# Design review: a nanobody against a Chryseobacterium Hsp90 activator homolog

The starting design is a nanobody (VHH) modelled against the strands of the Activator of Hsp90 ATPase homolog 1-like protein from Chryseobacterium.

Target sequence: METIKSEVMLLAPLKRVWDCFADPKHISKWFFATHSYKVPKAVNDLREGGKFNYTMEAKDGSFGYQFSGTIQELRDLEKILSRLDDGRSVEFHFVKIDDGTTKFTMLFEPETKNTRETQKRFWDVVLNNFEKYVEKQK

Starting design: QWQLVESGGGLVQAGGSLRLSCTASGFTFDEFTMGWYRQTAGNEREWVAFILNGGSTKYADSVKGRFTISRDNAKNTVYLQMNSLKPEDTAVYYCAAIGLDEDGLSWGQGTPVTVSS

Folding the sequences together gives this model.
Amino acid sequence: METIKSEVMLLAPLKRVWDCFADPKHISKWFFATHSYKVPKAVNDLREGGKFNYTMEAKDGSFGYQFSGTIQELRDLEKILSRLDDGRSVEFHFVKIDDGTTKFTMLFEPETKNTRETQKRFWDVVLNNFEKYVEKQK
Amino acid sequence: QWQLVESGGGLVQAGGSLRLSCTASGFTFDEFTMGWYRQTAGNEREWVAFILNGGSTKYADSVKGRFTISRDNAKNTVYLQMNSLKPEDTAVYYCAAIGLDEDGLSWGQGTPVTVSS
Repeated sequence: METIKSEVMLLAPLKRVWDCFADPKHISKWFFATHSYKVPKAVNDLREGGKFNYTMEAKDGSFGYQFSGTIQELRDLEKILSRLDDGRSVEFHFVKIDDGTTKFTMLFEPETKNTRETQKRFWDVVLNNFEKYVEKQK
Repeated sequence: QWQLVESGGGLVQAGGSLRLSCTASGFTFDEFTMGWYRQTAGNEREWVAFILNGGSTKYADSVKGRFTISRDNAKNTVYLQMNSLKPEDTAVYYCAAIGLDEDGLSWGQGTPVTVSS
């Protein structure tokens, strides 16, 4: 089964993209944070062997989601390879294009309970939120 | 081994239009982010537009509303439609293919565009 790719081009320096991605105080603000949802938990122990756990909940209580696992490989300002708690792999790649432009790519193994299109759409929304958040930071 | 080949450059009067093409060979085109950069003599290349493999686009402020990037994955081709050209758009235009890491960044040889006043 082929991985699913979601990606964005960010008008931001690589270091800012990395810091916004990895720091829980930032994660709690971009990880699917819309008017209808909240992010009650964001934990990211940024080291090989470190654990991460991001949660989001609909404010009306109708839906919840947990994104959690263990970091397996970490190359500073380049990539983070992780294993989700359900055994699937996820990769995050950071490419500096120029001093103010970064490409960010998420690759993940699909789960079997939802279509590839549904999963891609979900993460495209998450990454769009990330793009908007990062480009507003300084 | 893969290549990027630009075409469609030339001389045009201010206010005119050009369409640049960039054809890729030797790789799976639809997996890459494609972009256009431009460069004037003595300056660094500057970003013009990107198009992701899913079709989302991003433009430099200086070209927004005038330039349109598009792709045809069946033809392994990315296009830059340039309208309302100004003399400051004069440059060599480079196609770029952007993969997952720095080793995945590749450039074409460039196609010159001259916009006369």

Every structure and outcome here is a computed prediction, with no affinity measurement behind it. Residues are numbered sequentially along each chain, not by an antibody scheme.

Binder T33, F50 and L52 gather around target M9, while Y37, F50 and I98 cover target I97. Target K103 forms hydrogen bonds with binder T33 and the CDR3 backbone at I98 and G99. Binder L100 lies against target H93, T105 and L107, and binder K58 reaches E131 and E135 on a target helix. This design is the first lead.

1. The first candidate combines K58Y in CDR2 with G99D in CDR3. Binder K58 hydrogen-bonds to the target M9 backbone, rests against M9 and L11, and forms salt bridges with E131 and E135; the G99 backbone bonds to target K103. The pair seems to hurt predicted binding badly. No reliable pose emerges, and this candidate alone cannot show which mutation is responsible.

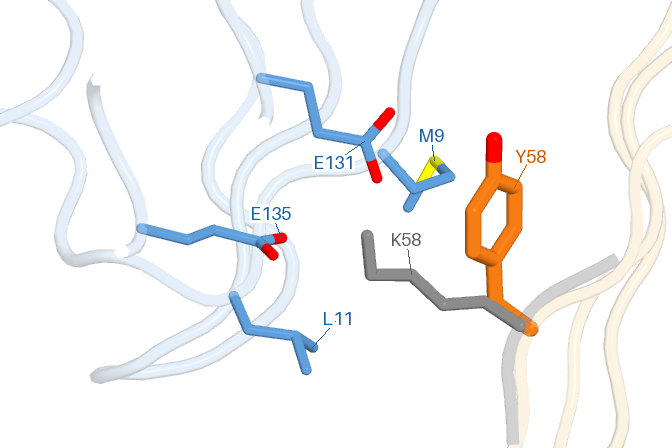
K58Y laid onto the earlier design's pose, with the old side chain gray, the new one orange, and target M9, L11, E131 and E135 blue. Throughout, dashed lines are the polar contacts of just the one model drawn; the text goes by what most predictions agree on, which may be fewer bonds.

2. T33W in CDR1 comes with L52N in CDR2. Binder T33 hydrogen-bonds to target E7 and K103 and touches M9, while L52 lies along target E7, V8 and M9. Predicted affinity turns out far lower, and the complex cannot be modelled with confidence. Tryptophan may crowd the site, asparagine may give up useful nonpolar contact, or both.

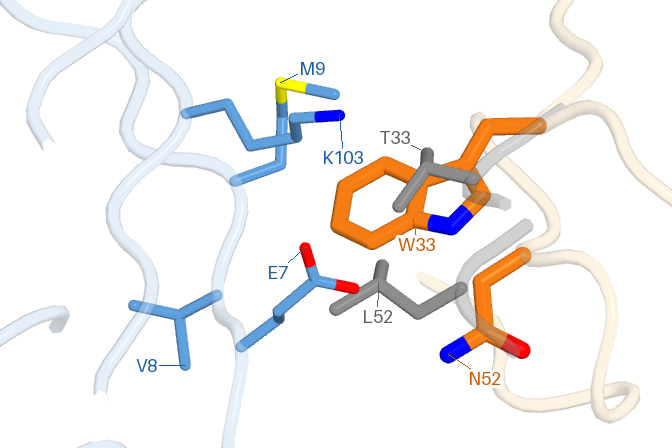
T33W and L52N with target E7, V8, M9 and K103.

3. Consider E102I, at a CDR3 glutamate that only grazes target V95. It sharply weakens modelled binding and leaves the placement uncertain. So slight a contact does not explain the loss; a hydrophobic, beta-branched residue might alter the loop's shape.

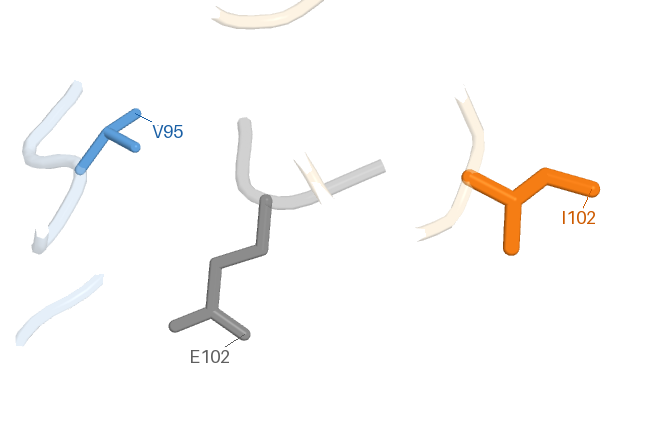
E102I laid onto the earlier design's pose, with target V95.

4. K58R and G99D change the lysine that bridges to target E131 and E135 and the glycine that bonds to target K103. Together they appear very damaging to predicted binding, and no dependable pose results. Since arginine keeps the positive charge and G99D is shared with candidate 1, suspicion falls on the aspartate.

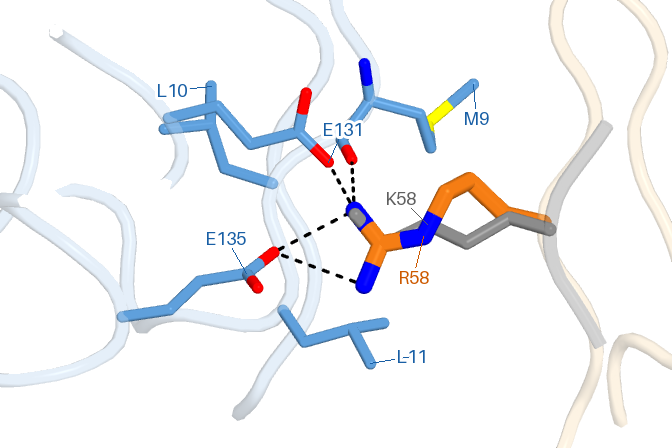
K58R with target M9, L10, L11, E131 and E135.

5. K58Y now stands alone, replacing the lysine that contacts target M9, L11, E131 and E135. Computed affinity comes out about the same, and the current lead stays. Tyrosine keeps the backbone hydrogen bond and packing at M9 but loses L11 and the salt bridges. Those charge pairs therefore look dispensable, and G99D becomes the likely cause of the loss in candidate 1.

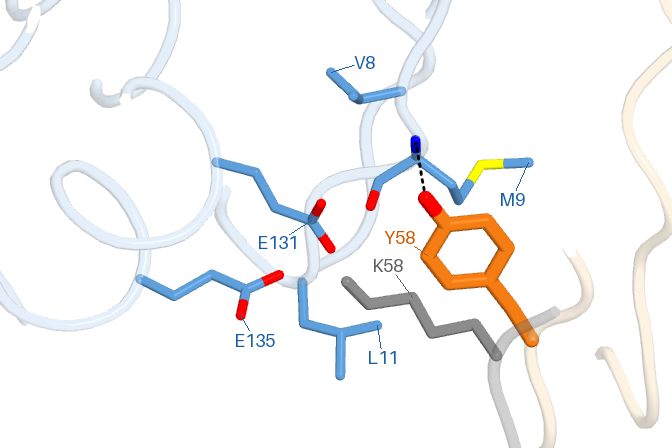
K58Y with target V8, M9, L11, E131 and E135.

6. Take N53R in CDR2 with I98Y in CDR3. Binder N53 brushes target K5 and E7; I98 sits against target I97 and K103 and bonds to K103 through its backbone. The pair greatly harms predicted binding, with no trustworthy pose. A tyrosine ring may be too bulky for the isoleucine's place, though the arginine's share is unknown.

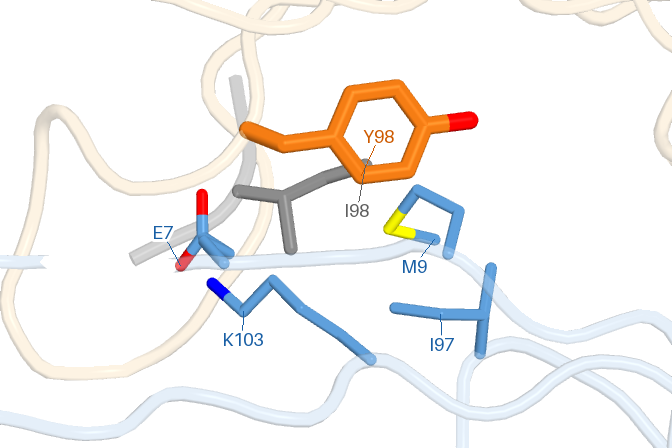
I98Y with target E7, M9, I97 and K103.

7. F50V replaces the CDR2 ring that lies against target M9, I97 and T101. The mutation seems to hurt predicted binding, and the binder's position becomes uncertain. Valine is also hydrophobic, but is probably too short to span these residues on neighbouring strands.

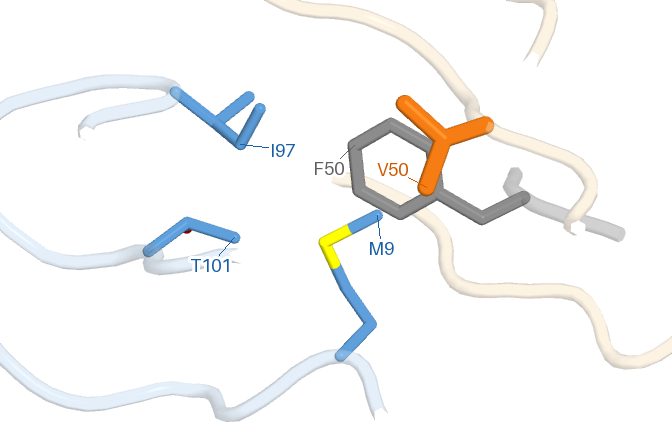
F50V with target M9, I97 and T101.

8. N53T changes the asparagine that makes only glancing contact with target K5 and E7. Predicted affinity turns out much higher, and this candidate becomes the current lead. T53 packs against E7 and hydrogen-bonds to it through both backbone and side chain, while binder K58 loses its packing on target M9. The short, branched threonine plausibly holds its hydroxyl where the glutamate can accept a bond.

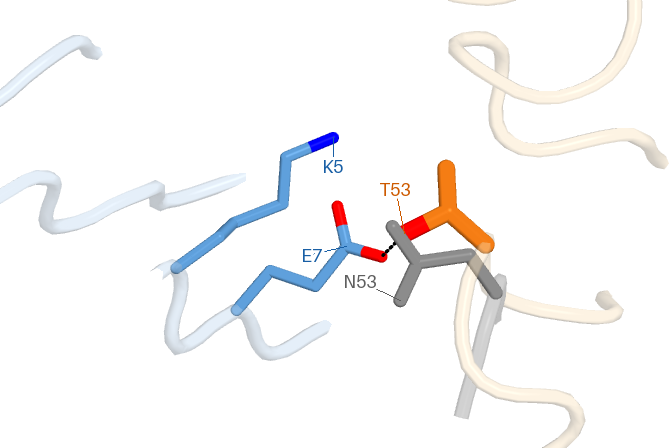
N53T with target K5 and E7.

9. Next is I98S, at the isoleucine resting on target I97 and K103. It severely weakens modelled binding relative to the current lead, and no convincing pose remains. Serine could still offer the backbone bond to K103, so the loss suggests that the nonpolar side chain itself matters.

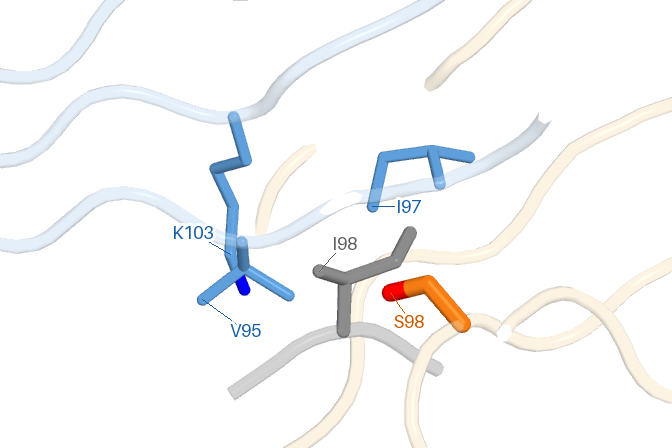
I98S with target V95, I97 and K103.

10. L52M alters the leucine that touches target E7 and M9 in the current lead. It seems not to matter for predicted binding and is not carried forward. Methionine keeps the same contacts, and binder K58 regains its packing on target M9. A flexible hydrophobic chain of similar size apparently serves as well as leucine.

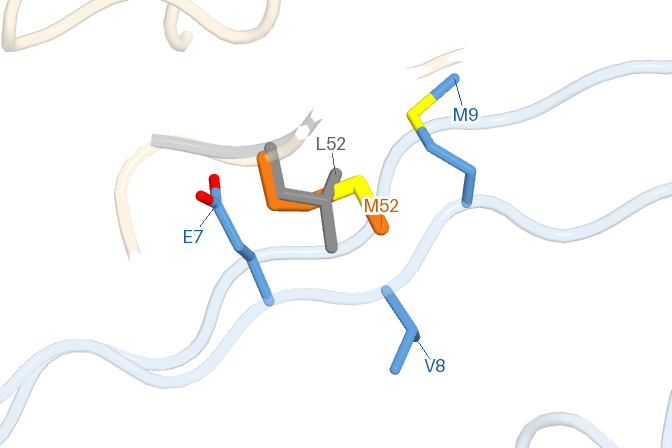
L52M with target E7, V8 and M9.

11. L52W puts tryptophan in place of the same leucine beside target E7 and M9. Computed affinity ends up far lower, without a reliable pose. Given that methionine is tolerated, the likely problem is the size and rigidity of the indole ring.

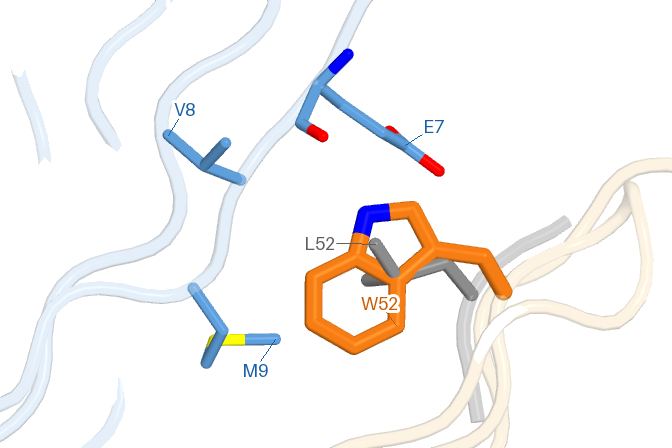
L52W with target E7, V8 and M9.

12. Consider T33V with K58R. Binder T33 hydrogen-bonds to target E7 and K103, and K58 engages the target M9 backbone, L11, E131 and E135. The pair leaves predicted binding about unchanged, so the current lead stays. R58 reproduces the lysine's contacts, and V33 packs against target M9 and K103 without the threonine's hydrogen bonds. Binder Y37 shifts its hydrogen bond from target D98 to target T101. Valine resembles threonine in shape, which may count for more here than the hydroxyl.

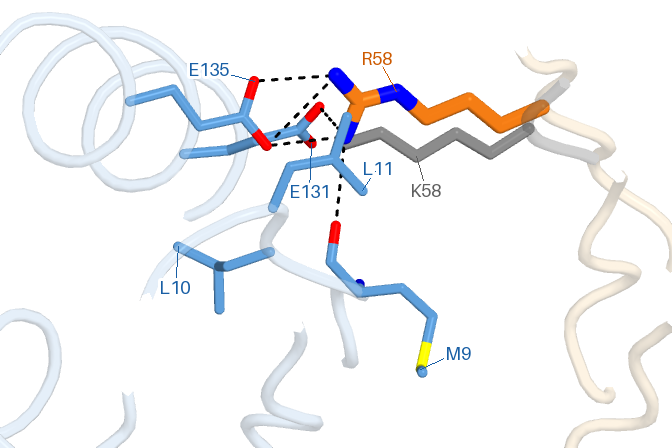
K58R with target M9, L10, L11, E131 and E135.

13. D101S and E102S remove two CDR3 acids, each in faint contact with target V95. They appear to make little difference to modelled binding and are not kept. S101 still grazes V95, and S102 has no consistent partner. Neither charge looks essential, so the E102I result probably owes more to adding isoleucine than to losing glutamate.

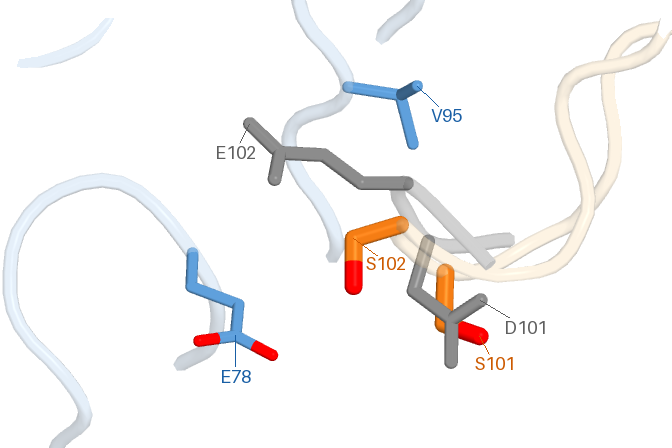
D101S and E102S with target E78 and V95.

14. D101T is paired with G104E, also in CDR3. Binder D101 only brushes target V95, and G104 has no lasting target contact. Predicted affinity turns out higher, and both mutations join N53T in the current lead. The contacts are essentially unchanged and do not explain the gain. An effect on loop conformation is possible, but neither mutation can be credited alone.

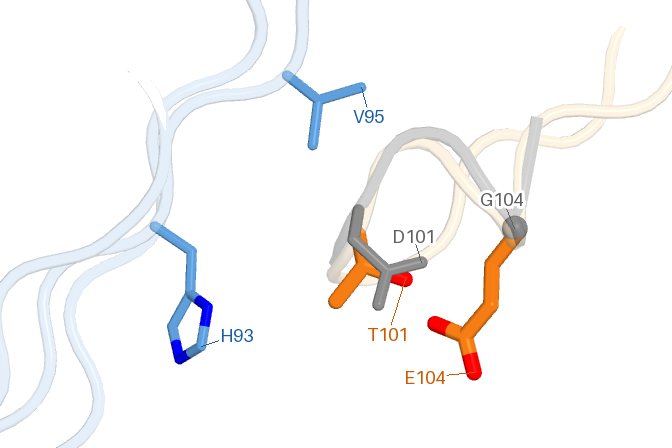
D101T and G104E with target H93 and V95.

15. Take I98W, at the residue that packs against target I97 and K103 and makes a backbone bond to K103. It hurts predicted binding heavily. W98 keeps I97 but loses K103 altogether. Binder T33 also loses its bond to target K103, and T53 its backbone bond and packing at target E7, although F50 gains contact with target I97. The large ring seems to push neighbouring parts of the interface out of place.

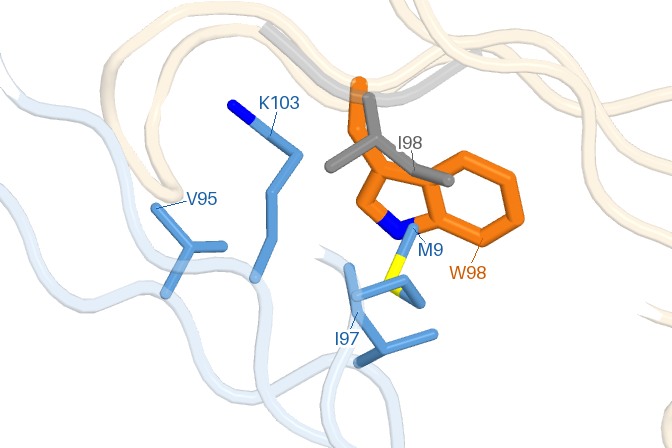
I98W with target M9, V95, I97 and K103.

16. I98V and L105F change two CDR3 residues that lie on target I97, with I98 also engaging target K103. The combination seems to weaken predicted binding. Both new residues retain the old contacts, while binder E102 now sits near the like-charged target E78. Looser packing by valine, the bulk of phenylalanine or that repulsion could each contribute.

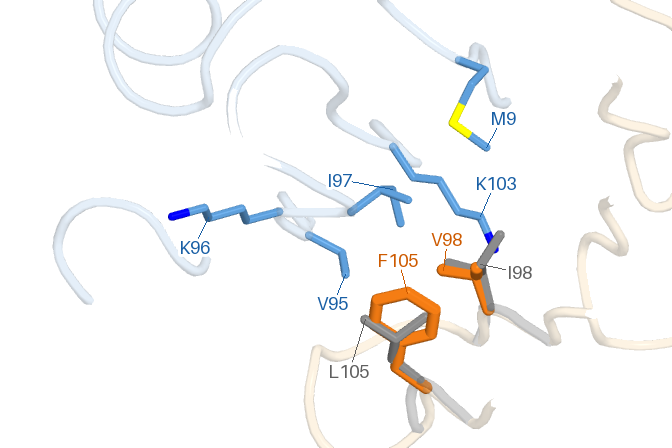
I98V and L105F with target M9, V95, K96, I97 and K103.

17. E31R and T33V both fall in CDR1. In the current lead, E31 just reaches target K5, and T33 bonds to target E7 and K103 and packs against K103. Computed affinity comes out higher, making this the current lead. R31 still only grazes K5, while V33 gives up the hydrogen bonds and packs against target M9 and K103. Binder Y37 moves its bond from target D98 to target T101, W47 gains contact with that threonine, and F50 with target I97. Closer nonpolar packing may be the reason, but T33V also appears in the neutral candidate 12, and neither mutation is isolated.

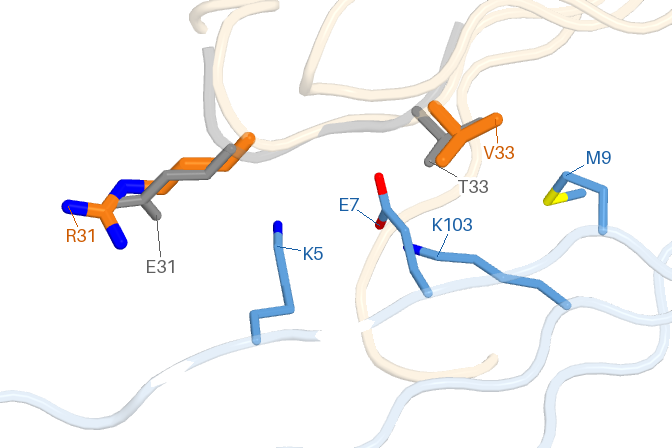
E31R and T33V with target K5, E7, M9 and K103.

18. Consider G99A, which adds a methyl group to the glycine whose backbone bonds to target K103. It greatly reduces predicted binding and leaves no dependable pose. Together with the G99D candidates, this suggests that the position lacks room for a side chain or needs a backbone conformation that favors glycine.

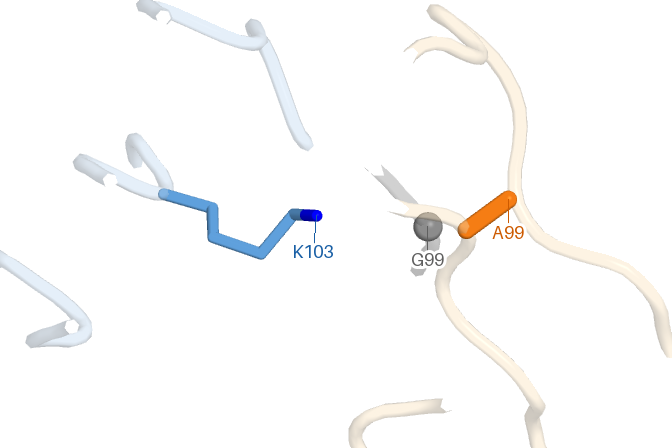
G99A with target K103.

The best design overall is candidate 17, which carries E31R, T33V, N53T, D101T and G104E. Its predicted binding is far better than the starting design's, and its interface is modelled with confidence.

Final design: QWQLVESGGGLVQAGGSLRLSCTASGFTFDRFVMGWYRQTAGNEREWVAFILTGGSTKYADSVKGRFTISRDNAKNTVYLQMNSLKPEDTAVYYCAAIGLTEDELSWGQGTPVTVSS

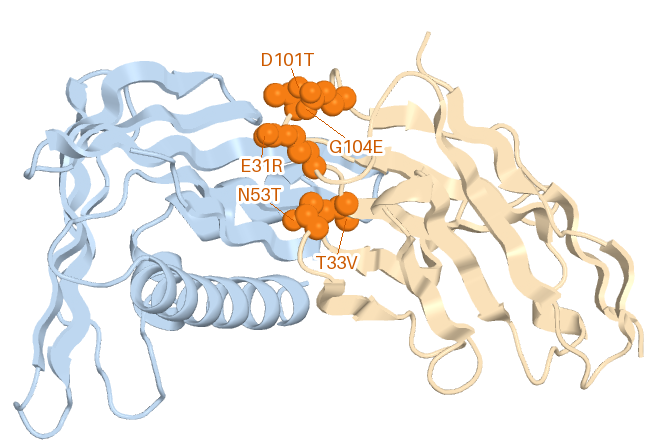
The whole final complex, with the target pale blue, the binder pale orange and the side chains that differ from the start as orange spheres.

The predictions favor a binder that covers target M9 and I97 with well-fitted nonpolar side chains and offers hydrogen bonds to target E7 and K103. In CDR3, that means isoleucine at 98 and glycine at 99, with both backbones bonding to target K103. In CDR2, it means phenylalanine at 50, leucine or methionine at 52, and threonine at 53, the only mutation to improve predicted binding on its own. Binder position 33 suits a small branched residue, valine or threonine. Position 58 accepts lysine, tyrosine or, alongside T33V, arginine; all keep the bond to the target M9 backbone, and the salt bridges appear optional.

Binder Y37, W47, L100 and W107 add packing but are never varied, and L105 is varied only in a pair. Binder R31, T101 and E104 belong to favored pairs, though their individual value is unresolved. The predictions argue against any side chain tried at binder position 99, serine or a large aromatic at 98, shrinking 50 to valine, tryptophan at 52 and isoleucine at 102, as well as the pairs T33W with L52N and I98V with L105F.